# Shaping a minibinder's interface with PhnG

The target is PhnG, a protein of the bacterial phosphonate C-P lyase system: MNQERQTWLGLLARANRDYLENIWATYNPGVPIQKLAGPETGLVQLNTQACKASVSFQFGEASCTRCVIAIGKIQGYAVHLGSDLRKAELAAYLDAFLQTAPSHQRELVLHPIRQQLELKKAERDQLTAATSVRFYTTQKT

The starting design is a 74-residue minibinder: HPAERPSEEFRRAIEELLRKDPTIVLVAVFRQGILFFAILIDKDGDVYIVIEDANTGEVLAFLADGNVDPALFN

The site spans strands and helices of PhnG. The target's strands present hydrophobic V44, L46, V68, V79 and L81 alongside charged R66 and aromatic Y77, while its R5, Q6, L9, G10 and R14 form a helical flank. The binder meets this surface with four strands and nearby loops.

All structures and binding effects described here are computed, and none has been measured. Each trial is compared with the baseline, the best design so far. Mutations are always in the binder, and target residues are identified as such.

## The rim and the loops

Trial 1 tests D42I in strand 2, and predicted affinity decreases. D42 has no steady contact with the target, yet with isoleucine there the binder can no longer be placed reliably. The contacts do not explain this, although the aspartate may support the binder's own fold. The starting design remains the baseline.

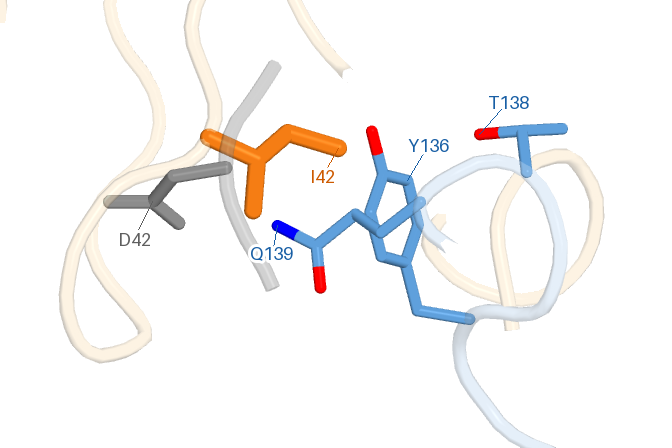
D42I, with the variant laid onto the earlier pose, showing the old side chain in gray, the new one in orange and target Y136, T138 and Q139 in blue. Throughout, dashed lines are the polar contacts of just the one model drawn; the discussion ignores those that don't recur across predictions.

Trial 2 combines V25R/G33D, and the modelled interaction gets much stronger. In strand 1, V25 only grazes target A50, whereas the longer arginine rests against it. In the following loop, G33 hardly reaches target R66, but aspartate forms a salt bridge with it and contacts target A37, at the price of approaching the like charge of target E40.

The binder also shifts, bringing L35 against target R66 and Y77. The salt bridge is a plausible contributor, but neither mutation is tested alone. Both enter the baseline.

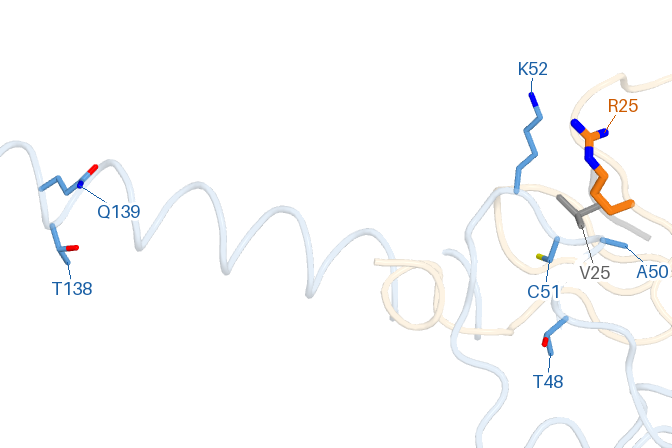
V25R beside target T48, A50, C51 and K52.

Trial 3 makes the loop mutation G66T, which is predicted to be helpful. Glycine and threonine alike only brush target R14 and R124, but the pose adjusts and F73 regains a contact with target L46 that the starting design has. Threonine restricts the backbone more than glycine does, so the benefit may come indirectly through the shape of the loop. G66T is carried forward.

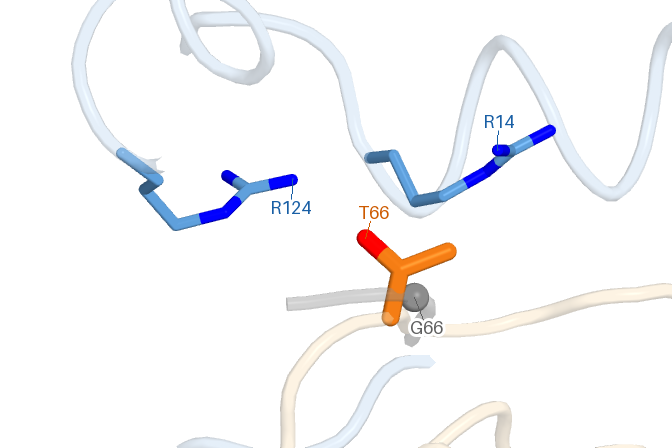
G66T near target R14 and R124.

## The face over the target's strands

Trial 4 introduces A28F in strand 1, with a strongly negative predicted effect. The small alanine lies just within reach of target V44 and Q45. Phenylalanine instead meets target T48 and F59, with the binder docked differently. The ring probably cannot fit the original arrangement, so A28 stays.

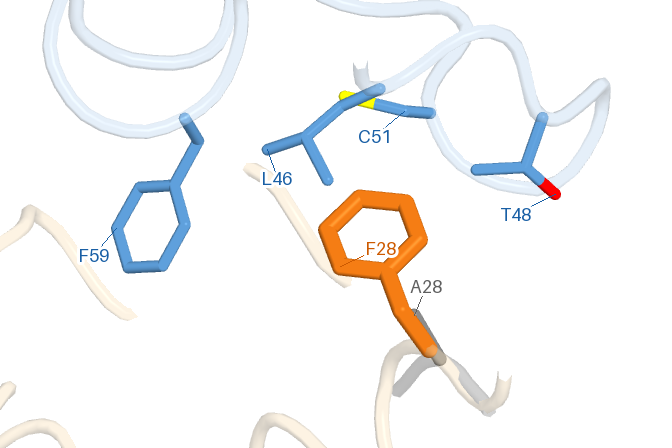
A28F, with the old binder laid onto the new pose, among target L46, T48, C51 and F59.

In trial 5, D53W in strand 3, predicted affinity decreases sharply. D53 lies against target Y77 and hydrogen-bonds to it, while the tryptophan variant has no dependable docked position. A compact carboxylate is a good acceptor for a tyrosine hydroxyl, and a bulky indole is unlikely to replace it. The baseline keeps D53.

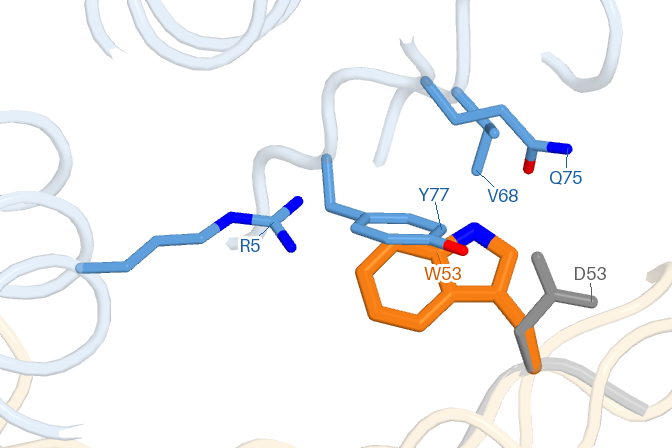
D53W, with the variant laid onto the earlier pose, beside target R5, V68, Q75 and Y77.

Trial 6, F37Y in strand 2, is predicted to be harmless but brings no gain. Either ring sits against target R66 and V79, suggesting that the aromatic surface does the work and the added hydroxyl is simply tolerated. F37 is retained.

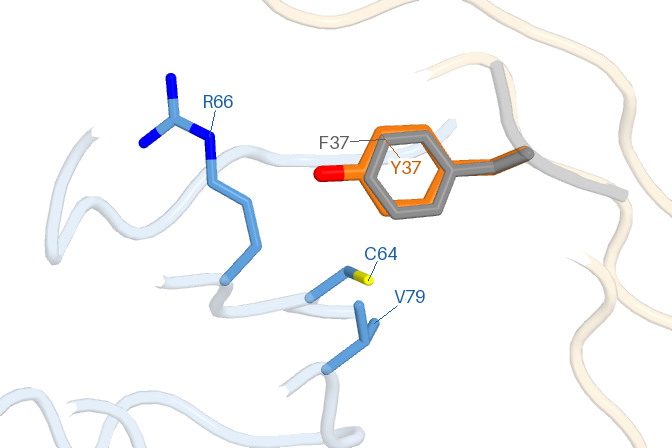
F37Y with target C64, R66 and V79.

Trial 7 places L35W on the same strand, and the modelled interaction gets much weaker. Leucine fits among target R66, V68 and Y77. Tryptophan keeps only V68 of these and reaches target A37. Meanwhile, D33 and I34 lose their contacts with target A37, and the salt bridge from D33 to target R66 breaks.

A new hydrogen bond from Q32 to that arginine evidently does not compensate. The large ring seems to displace the neighboring loop, and the mutation is dropped.

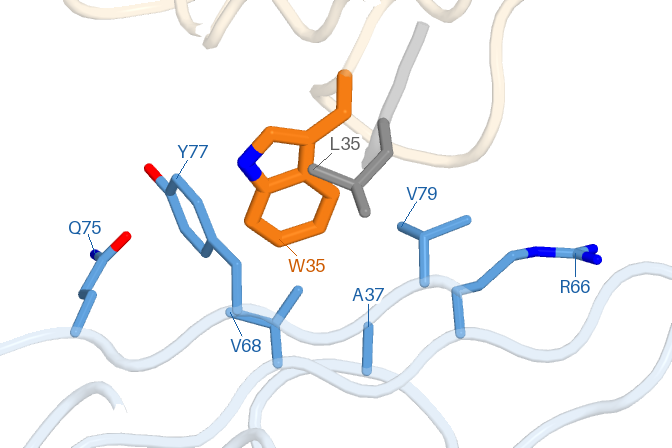
L35W among target A37, R66, V68 and Y77.

Trial 8 makes I51V in strand 3, which is predicted to be very harmful. I51 presses against target Y77, whereas with valine the binder's placement becomes uncertain. Although valine is only one carbon smaller, that carbon may be needed to fill the space beside the tyrosine. I51 stays.

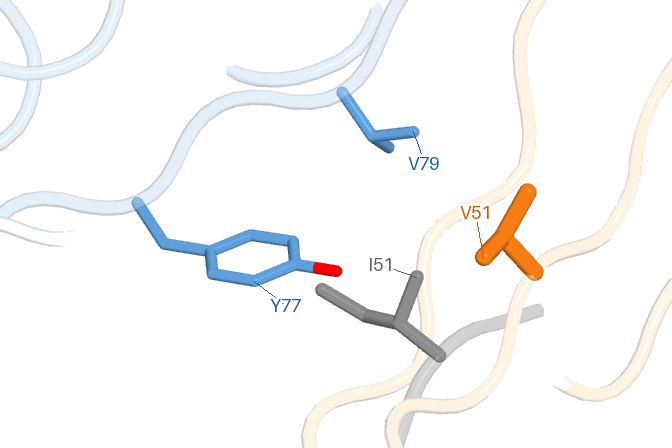
I51V beside target Y77 and V79.

## The flanking strands and the loop near target R66

With F62M in strand 4, trial 9 has a strongly negative predicted effect. F62 covers target Q6, L9 and G10 on the helical flank. Methionine makes no lasting contact, and the binder shifts. Glycine leaves a shallow, open patch on a helix, which a flat ring probably covers better than a flexible chain. The baseline keeps F62.

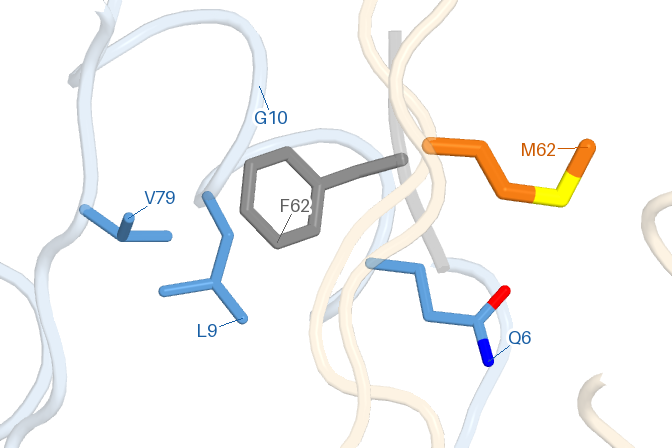
F62M near target Q6, L9, G10 and V79.

Trial 10, V27G in strand 1, leaves predicted affinity about the same. The backbone of V27 hydrogen-bonds to the backbone of target N47. With glycine, the pose shifts and this position has no persistent contact. That bond appears to be dispensable, or else the shift makes up for it. With no gain, V27G is not adopted.

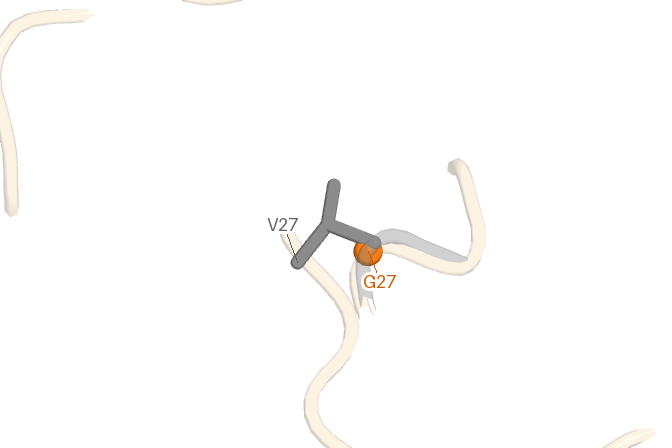
V27G, with the old binder laid onto the new pose and no target residue close enough to be drawn.

Trial 11 pairs V27I/I34S, and the modelled interaction gets weaker. Position 27 again loses its backbone bond to target N47. In the loop, I34 lies against target A37 and V68, contacts that the small, polar serine gives up, and L35 also parts from target R66.

Since the previous trial tolerates losing the backbone bond, reduced hydrophobic contact at the loop is the likelier cause, though the pair does not isolate it. Neither mutation is kept.

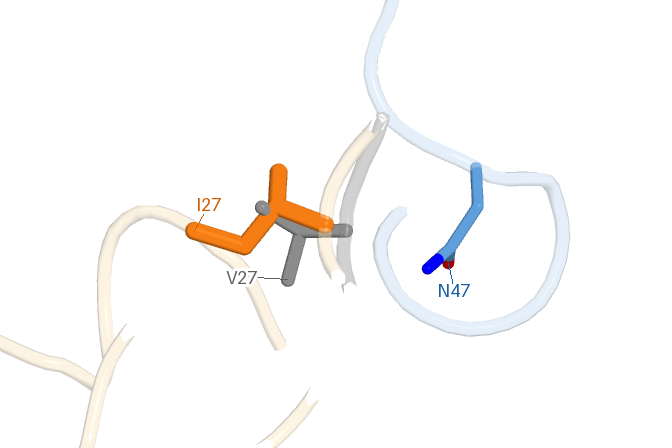
V27I beside target N47.

For trial 12, F30L in strand 1, the predicted effect is neutral. Leucine contacts target V44 just as phenylalanine does, so a ring seems unnecessary here. Elsewhere, Q32 gains a hydrogen bond to target R66 and F37 reaches target C64, while D33 comes near the negative charge of target E40. These changes may offset one another, and F30 remains.

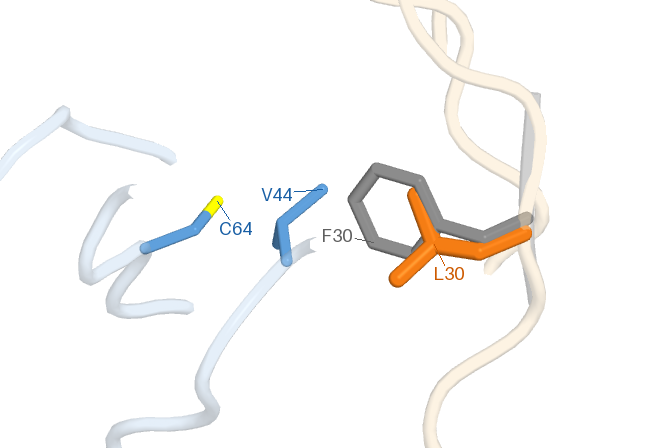
F30L with target V44 and C64.

Trial 13 changes strand 4 with L60Y/F62I, and predicted affinity decreases greatly. L60 contacts target Q6, L9 and Y77. Tyrosine preserves these contacts and also lies against target R5, forming a hydrogen bond with it. Isoleucine at 62 still meets target L9 and G10 but no longer reaches target Q6.

Farther away, I34 loses target A37 and I51 loses target Y77, suggesting a poorer fit across the interface despite the new hydrogen bond. The loss cannot be assigned to either mutation, and both are set aside.

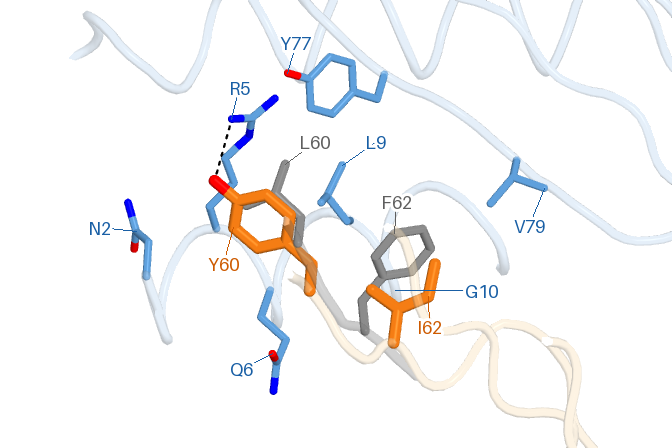
L60Y/F62I among target R5, Q6, L9, G10 and Y77.

Trial 14, I34F/L35E, is predicted to be very harmful. Phenylalanine in the loop fails to keep the contacts of I34 with target A37 and V68. Glutamate at 35 forms a salt bridge with target R66 and both touches and hydrogen-bonds to target Y77, but it gives up leucine's contact with target V68.

Q32, D33 and F37 also lose their packing against target R66, A37 and V79, respectively. For this pair, new polar bonds apparently cannot repay the lost hydrophobic contact. The baseline is unchanged.

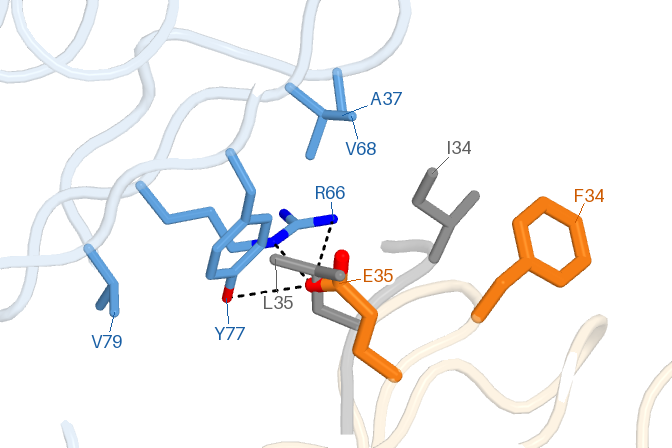
I34F/L35E beside target A37, R66, V68, Y77 and V79.

## Strand 4 beside target R5 and Q6

Trial 15 tests L60F, and predicted affinity increases. Phenylalanine keeps the contacts with target Q6, L9 and Y77 and extends to target R5, which leucine does not reach in the current baseline. The broader ring probably fills the space between the helix and the tyrosine more completely.

Ring size at position 60 is therefore unlikely to explain trial 13, where the tyrosine hydroxyl, F62I or their combination could be responsible. L60F joins the baseline.

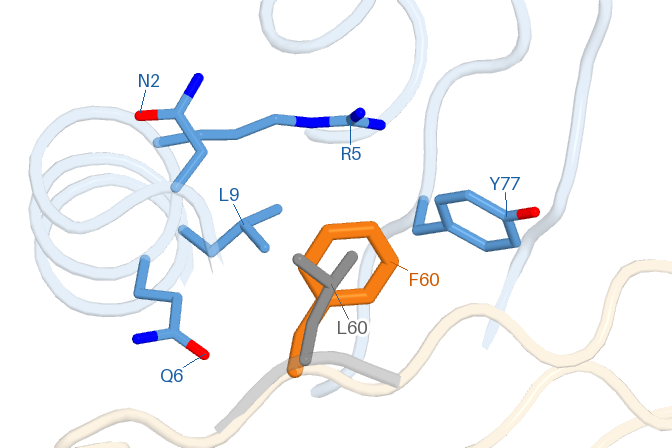
L60F among target N2, R5, Q6, L9 and Y77.

Trial 16 introduces A61K, and the modelled interaction is essentially unchanged. Both residues hydrogen-bond to target Q6 through their backbone, which probably explains why the side chain matters little. A61 is retained.

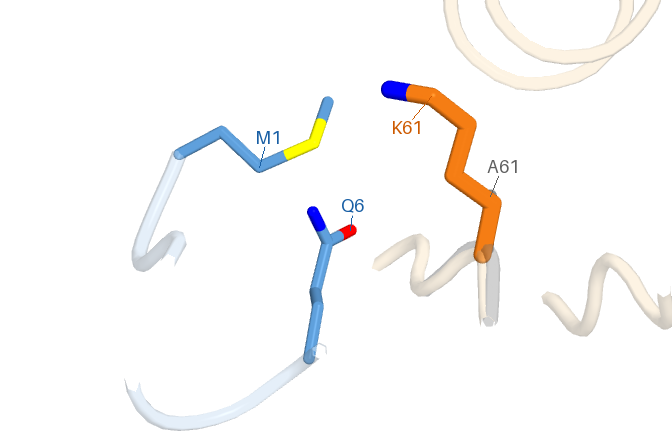
A61K near target M1 and Q6.

## The whole interface

The best design of the series carries V25R/G33D/L60F/G66T. Its predicted interaction is much stronger than that of the starting design, and its interface is modelled with confidence.

Its sequence is: HPAERPSEEFRRAIEELLRKDPTIRLVAVFRQDILFFAILIDKDGDVYIVIEDANTGEVFAFLADTNVDPALFN

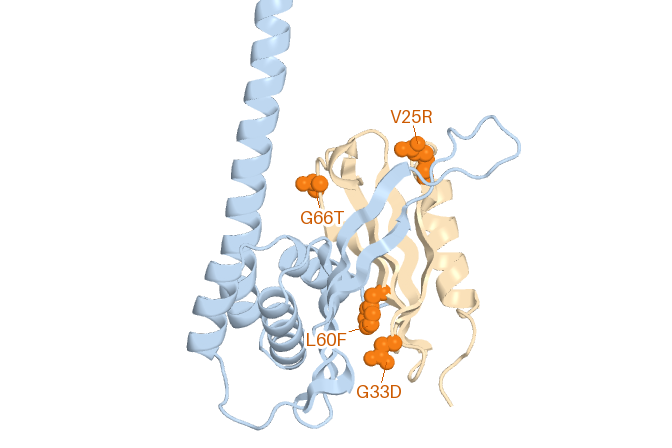
The final complex, with the target in pale blue, the binder in pale orange and the side chains that differ from the start as orange spheres.

Over the strands of PhnG, the predictions favor closely fitted hydrophobic side chains: I34 and L35 around target V68, an aromatic ring at 37 against target R66 and V79, and isoleucine at 51 against target Y77 and V79. Small acidic residues complement this patch, with D33 pairing with target R66 and D53 hydrogen-bonding to target Y77.

Along the helical flank, the predictions favor phenylalanine at both 60 and 62, accompanied by backbone hydrogen bonds from A61 and L63 to target Q6 and R14, respectively. At the rim they favor threonine at 66, while arginine at 25 is supported only together with D33. Positions 27, 30 and 61 each tolerate a substitution without a predicted gain.

The changes to avoid, according to the predictions, are bulky rings at 28, 35 and 53, a shorter side chain at 51, methionine at 62, isoleucine at 42, and combinations that trade the hydrophobic fit of 34 and 35 for polar groups.